Side-chain requirements for a minibinder against an archaeal DNA repair methyltransferase

The site on the methylated-DNA–protein-cysteine methyltransferase of Methanothermobacter thermautotrophicus posed a problem of mixed chemistry. Its strands presented aliphatic and methionine side chains, while the adjoining loops presented charges and backbone polar groups. A binder had to shield the first from water without leaving the second short of partners.

Target sequence: MKQFECMYTLINIHEAETFKCMYTLMHPLIDIGVVWGDDGVTAIILLEGVKKYSNDSSPPMAIKKLLDSIRMFLDGCEVDFDLSVLDFGGCTEYQRRVLDVVSSIPRGSTLTYSEVAARAGGSPRSAAGALSRNPFPLVIPCHRVIRSDGNAGGYQGGVKLKKRLLEMEGVSLEGQ

Starting sequence of the 94-residue minibinder: SIVQRKIAESIKEIQEFSQKRKPKELLEKTKKLLEEYKDEMSLNQLYYVLVYVGEWIAFVMEEGKDKELLKELKEVAPRIPRLITEKYEEAKRQ

All structures were predicted, and every change in binding was estimated from them by computation rather than measured.

At the start, the binder's third helix laid Tyr47, Tyr48 and Val51 against the target's strands, and its Asn44 hydrogen-bonded to the backbone of target Ile44. In the fourth helix, Tyr88 met the target loop at Asp87, Gly89 and Gly90. Each trial made substitutions in the best binder so far, termed the working design, and was compared with it.

Trial 1. Tyr47Met + Ala91Phe replaced a ring resting on target Val35, Ala43 and Ile45, and a methyl group against target Gly90. Predicted binding was greatly reduced, and the binder could not be placed reliably. Lost aromatic coverage or crowding at the glycine may have been responsible.

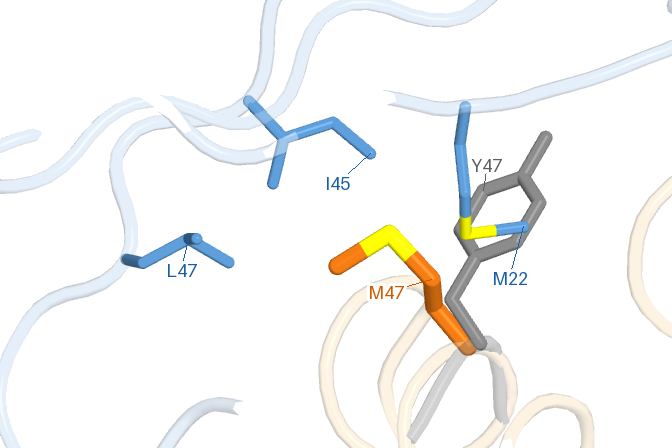
Tyr47Met near target Met22, Ile45 and Leu47, with the old binder overlaid on the new pose (old side chain gray, new orange, target residues blue). Each close-up shows one of several predicted models, with close polar atoms joined by dashes; the text counts only contacts that most of the models share.

Trial 2. Thr85Lys altered a fourth-helix residue that had no stable target contact. The substitution was predicted to be neutral. Lysine found no partner either, and a shifted pose that paired binder Lys12 with target Glu48 brought no net benefit.

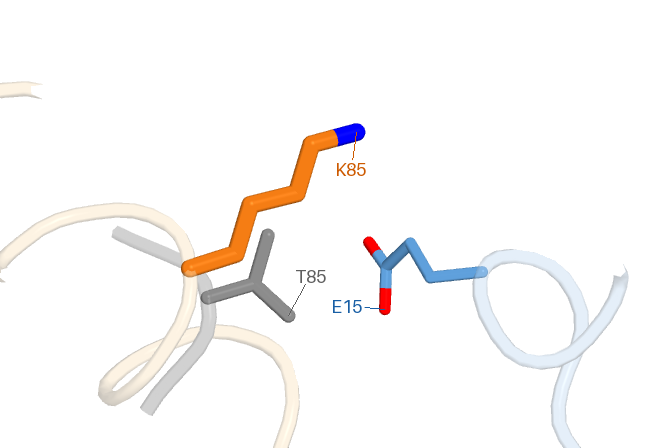
Thr85Lys beside target Glu15.

Trial 3. Thr85Gln exchanged the same unengaged threonine for an amide. Computed binding went down. Glutamine reached target Phe4 and Met7, but the binder moved, giving up packing on target Val35, Ile11 and Asp87, which probably outweighed the gain.

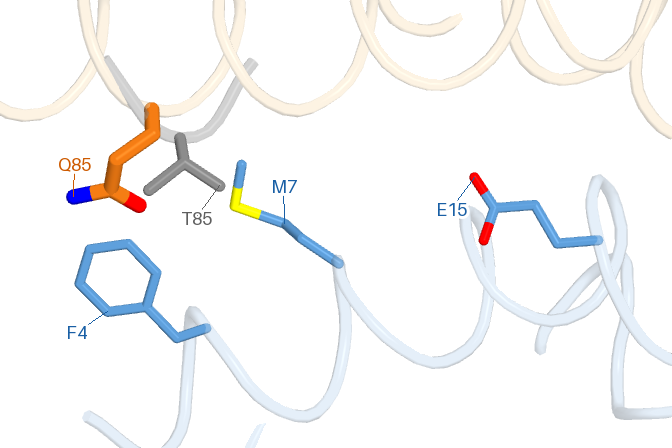
Thr85Gln with target Phe4, Met7 and Glu15.

Trial 4. Tyr52Gln + Gly54Ile + Lys92Asn changed a tyrosine touching target Val50 and the Glu48 backbone, an unengaged glycine, and a lysine linked backbone to backbone with target Gly89. The calculation strongly disfavored the set. No dependable complex emerged, so the cause could not be traced.

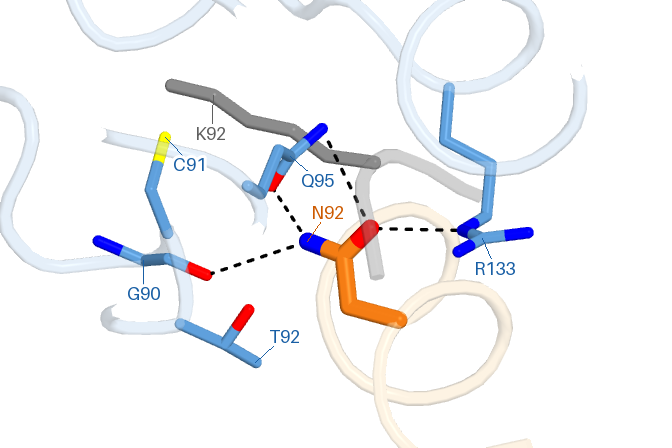
Lys92Asn near target Gly90, Cys91 and Thr92, with the old binder overlaid on the new pose.

Trial 5. In Val51Tyr + Tyr52His + Pro81Ile, the valine had touched target Met7, Met22 and Val50, the tyrosine had met Glu48 and Val50, and the proline had grazed Ile11 and His14. The modelled interaction became much stronger, and all three substitutions were kept. In a shifted pose, Tyr51 spanned target Met22, Thr24, Leu47 and Val50, His52 stayed on target Val50, and Ile81 settled on target Ile11. Fuller coverage of nonpolar surface was a plausible cause, although no substitution was isolated.

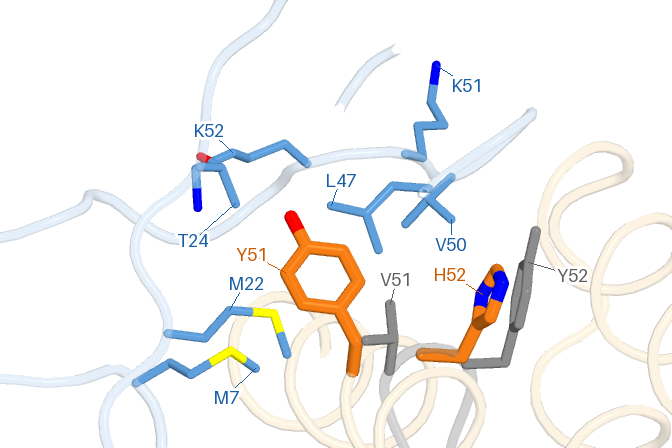
Val51Tyr + Tyr52His among target Met22, Thr24, Leu47 and Val50.

Trial 6. Arg21Asp + Tyr48Ala + Glu55Asp shortened an arginine near target Lys51 and Tyr53, a ring on target Ile45 and Leu47, and a glutamate bonded to target Lys52, Tyr53 and Ser54. Computed binding fell steeply, and the pose became uncertain. Uncovering the strand while withdrawing polar contacts may have removed too much support.

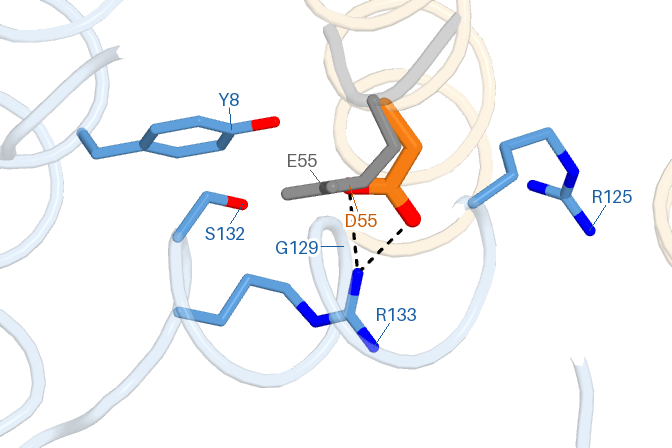
Glu55Asp near target Tyr8, Arg125 and Arg133, with the old binder overlaid on the new pose.

Trial 7. Tyr47Trp + His52Tyr + Trp56Met exchanged rings that lay, respectively, on the target's Val35/Ala43/Ile45 patch, Val50 and Tyr53. The combination was predicted to be deleterious. Trp47 additionally reached target Phe19 and Met22, and Tyr52 kept target Val50, but Met56 disengaged and Asn44 lost its bond to target Ile44. Those losses may have exceeded the value of the larger ring.

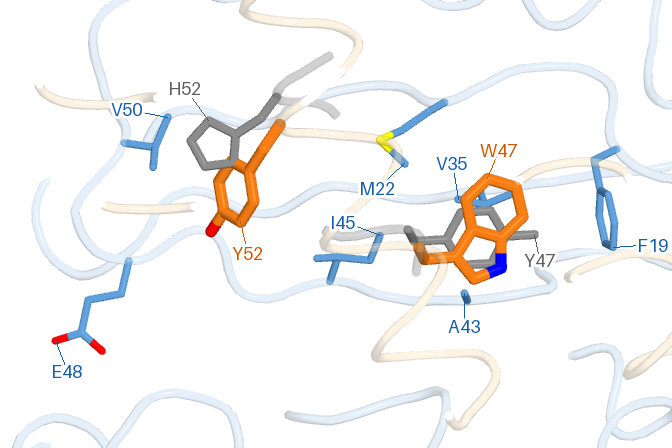
Tyr47Trp + His52Tyr with target Phe19, Met22, Val35, Ile45 and Val50.

Trial 8. Tyr51Val + His52Tyr reverted the tyrosine covering target Met22, Thr24, Leu47 and Val50, and the histidine on target Val50. The modelled interaction became far weaker. Val51 held only target Met22 and Leu47, while Tyr52 regained the target Glu48 backbone. Since Ile81 remained, it was unlikely to explain the gain in trial 5 by itself.

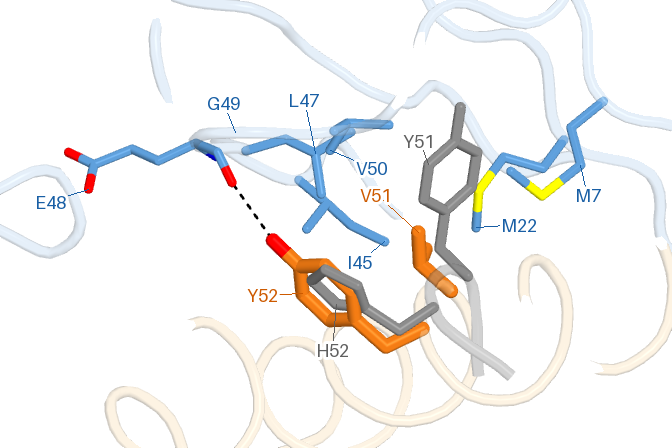
Tyr51Val + His52Tyr against target Met22, Leu47, Glu48 and Val50.

Trial 9. Phe59Met + Tyr88Lys + Gln94Lys involved residues on target Tyr53, the Asp87 loop and Thr92, respectively. Predicted binding was sharply reduced. Met59 and Lys94 kept those partners, whereas Lys88 touched target Thr42 and Gly90, lost the hydrogen bond to Asp87 and approached target Lys20. The missing ring and charge repulsion were the likeliest causes.

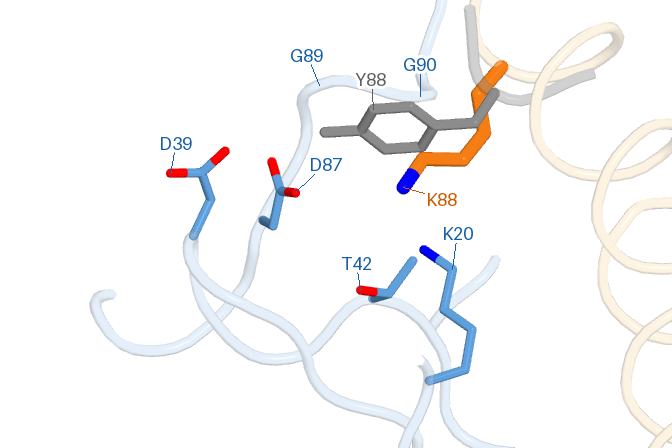
Tyr88Lys with target Lys20, Thr42, Asp87 and Gly90.

Trial 10. Tyr48Val + His52Tyr replaced the ring on target Ile45 and Leu47 and the histidine on target Val50. The calculation favored the pair, which entered the working design. Val48 kept both aliphatic partners and Tyr52 bonded to the target Glu48 backbone, although the shifted binder lost hydrogen bonds to target Tyr53. A compact branched side chain may have seated the helix better.

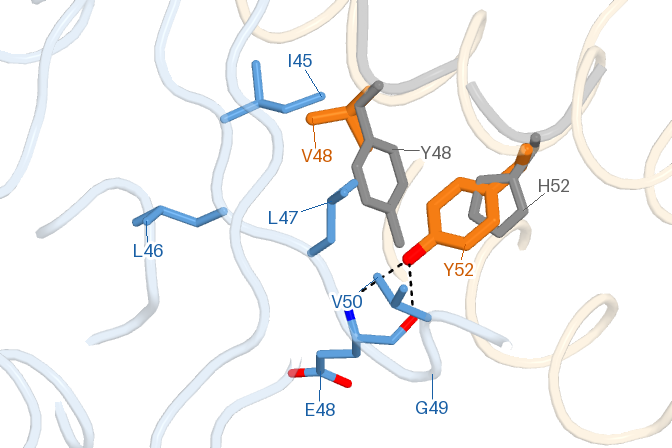
Tyr48Val + His52Tyr along target Ile45, Leu47, Glu48 and Val50.

Trial 11. Tyr51Met + Arg82Lys + Thr85Arg changed the ring on target Met22 and Leu47, along with two residues lacking regular partners. Computed binding dropped markedly. Met51 added target Met7, Lys82 stayed free and Arg85 paired with target Glu17, but Val48 left target Leu47 and Asn44 left target Pro135. A flexible chain at position 51 perhaps supported the neighboring contacts less well than a ring.

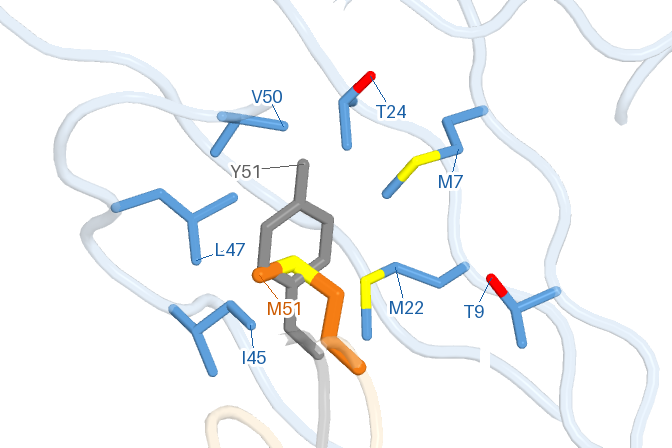
Tyr51Met among target Met7, Met22 and Leu47.

Trial 12. Gln19Lys + Arg82Ile altered a first-helix glutamine that brushed target Glu48 and Gly49, and the unpaired arginine. Predicted binding was essentially unchanged. Lys19 formed a salt bridge with target Glu48 and Ile82 met target Ile13, but such peripheral contacts may have been too exposed to matter.

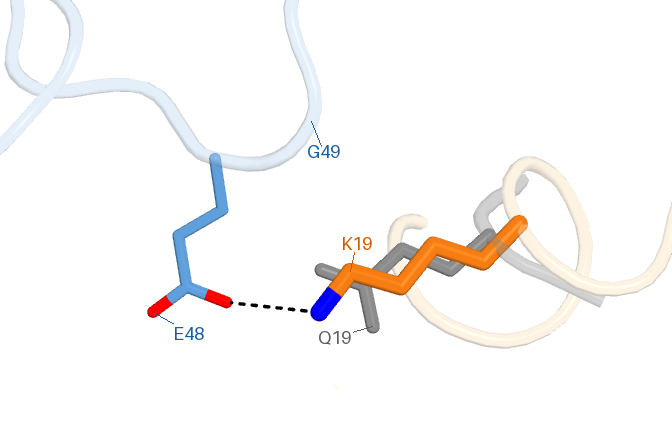
Gln19Lys beside target Glu48 and Gly49.

Trial 13. Pro78Lys replaced a fourth-helix proline with no lasting target contact. The modelled interaction stayed about as strong. Lysine formed a salt bridge with target Glu15, possibly repaying only the cost of desolvating both charges.

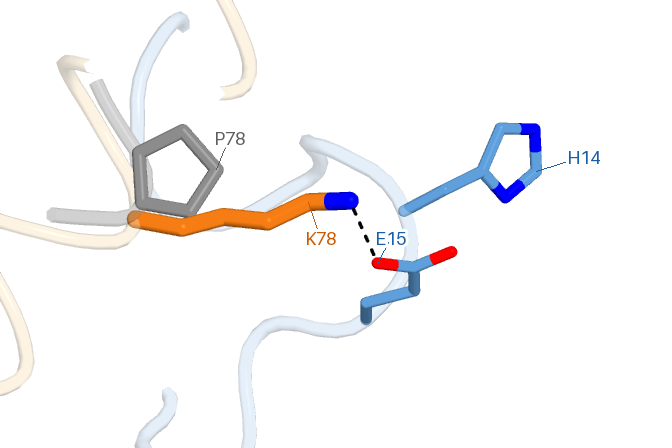
Pro78Lys near target His14 and Glu15.

Trial 14. Ile81Val + Arg82Lys trimmed an isoleucine that skimmed target Ile11 and exchanged the free arginine. The calculation showed no clear preference, and the working design stood. Val81 lay on target Ile13 and Ala16 while Lys82 remained unengaged, suggesting that this extra edge packing was worth little.

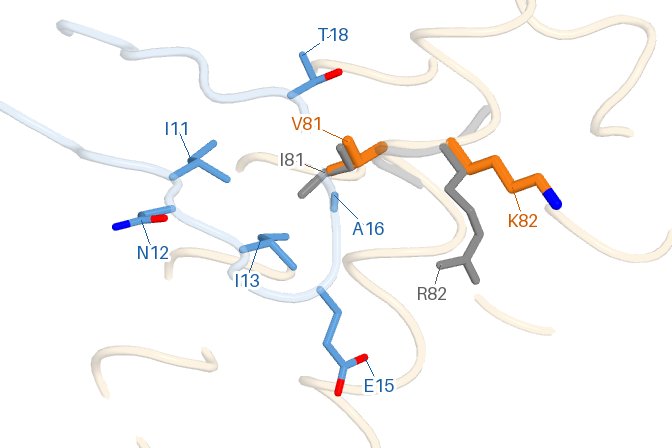
Ile81Val + Arg82Lys with target Ile11, Ile13, Glu15 and Ala16.

Trial 15. Val48Ala + Tyr51Val shrank the side chains covering target Ile45, Leu47 and Met22. The modelled interaction weakened. Ala48 scarcely reached the strand and Val51 retained only target Met22, consistent with an underfilled hydrophobic center.

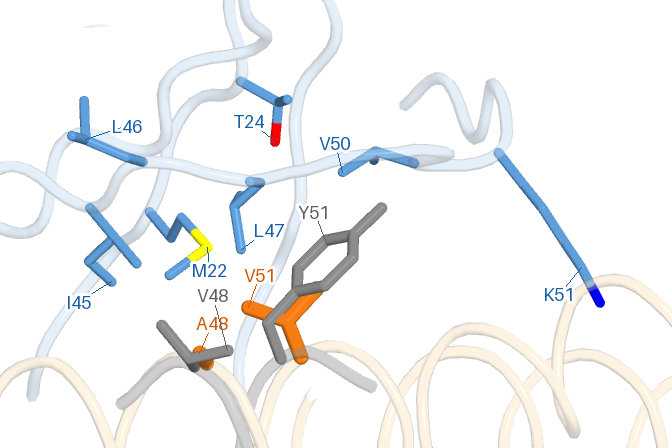
Val48Ala + Tyr51Val facing target Met22, Ile45 and Leu47.

Trial 16. Ile81Met changed only the residue in glancing contact with target Ile11. Computed binding went up slightly, and methionine was carried forward. It merely brushed target Ile13, so the contacts did not explain this small gain.

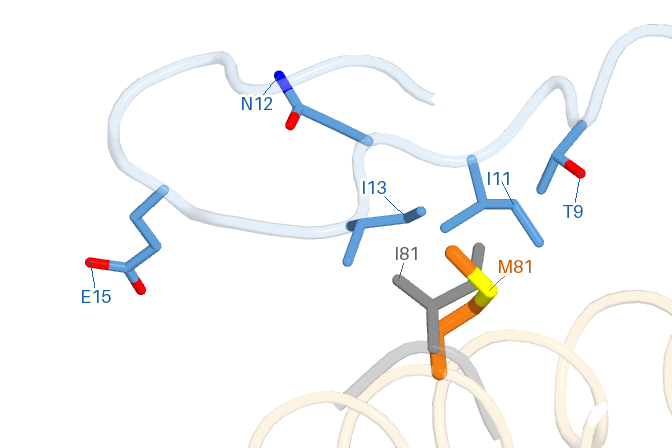
Ile81Met near target Ile11 and Ile13.

Trial 17. Arg21Asp + Ser42Ile + Val48Ala affected an arginine close to the like charge of target Lys51, a serine on target Arg133, and the valine on target Ile45 and Leu47. The set was disfavored by the calculation. Asp21 formed a salt bridge with target Lys51 and Ile42 kept the serine's partner, but Ala48 hardly touched the strand. The new charge pair apparently could not offset the lost packing.

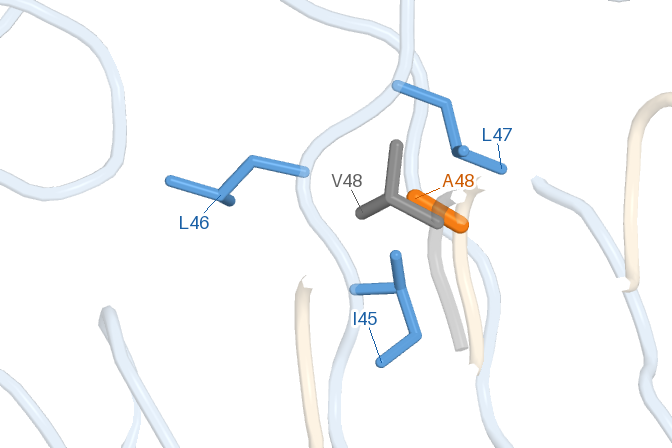
Val48Ala opposite target Ile45, Leu46 and Leu47.

Trial 18. Arg21Asp + Leu43Arg + Thr85Gln changed the same arginine near target Lys51 and two residues without persistent contacts. Predicted binding improved, and all three were retained. Arg43 hydrogen-bonded to the backbone and side chain of target Thr42, which binder Tyr47 now also touched, while Asp21 and Gln85 had no regular partners. The new bonds and relief of repulsion were plausible contributors, but their shares could not be separated.

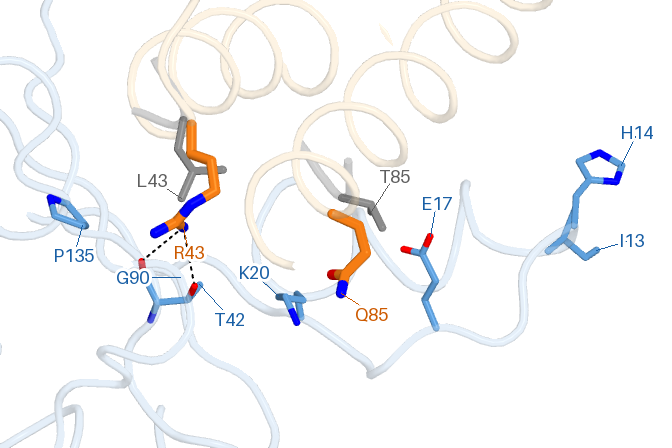
Leu43Arg + Thr85Gln with target His14, Glu17, Lys20 and Thr42.

The best design overall came from trial 18, and its predicted binding was far stronger than that of the start. It carried Arg21Asp + Leu43Arg + Tyr48Val + Val51Tyr + Pro81Met + Thr85Gln.

Final sequence: SIVQRKIAESIKEIQEFSQKDKPKELLEKTKKLLEEYKDEMSRNQLYVVLYYVGEWIAFVMEEGKDKELLKELKEVAPRIMRLIQEKYEEAKRQ

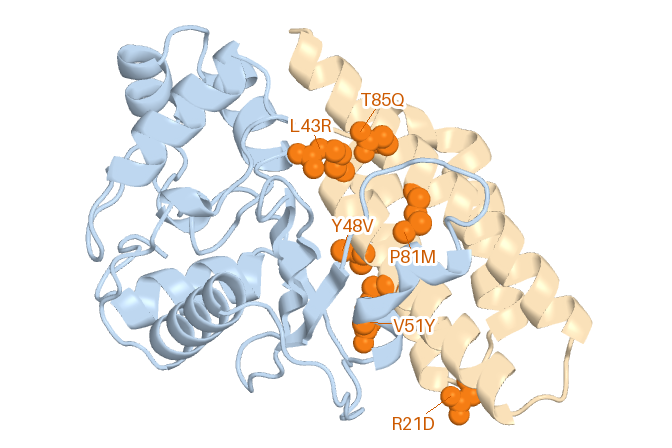
The final complex, with the target pale blue, the binder pale orange and side chains that differ from the start as orange spheres.

Taken together, the predictions favored a helix that covered the target's hydrophobic strands with side chains of matched size. This meant tyrosine at binder position 47 over target Val35, Ala43 and Ile45, valine at 48 against target Ile45 and Leu47, and tyrosine at 51 across target Met22, Thr24, Leu47 and Val50. Around that center, the favored design placed hydrogen bonds from Arg43 to target Thr42, from Asn44 to the backbone of target Ile44 and Pro135, and from Tyr52 to the backbone of target Glu48. Its Tyr88 bonded to target Asp87 and lay on the adjacent glycines, and methionine was marginally preferred to isoleucine at binder position 81.

The calculations disfavored variants with alanine at binder position 48, valine or methionine at 51, methionine or tryptophan at 47, or lysine at 88 near target Lys20. These substitutions came in combinations, so each individual preference remained an inference. Salt bridges added at the rim gave no clear predicted benefit and did not rescue variants that had lost central packing.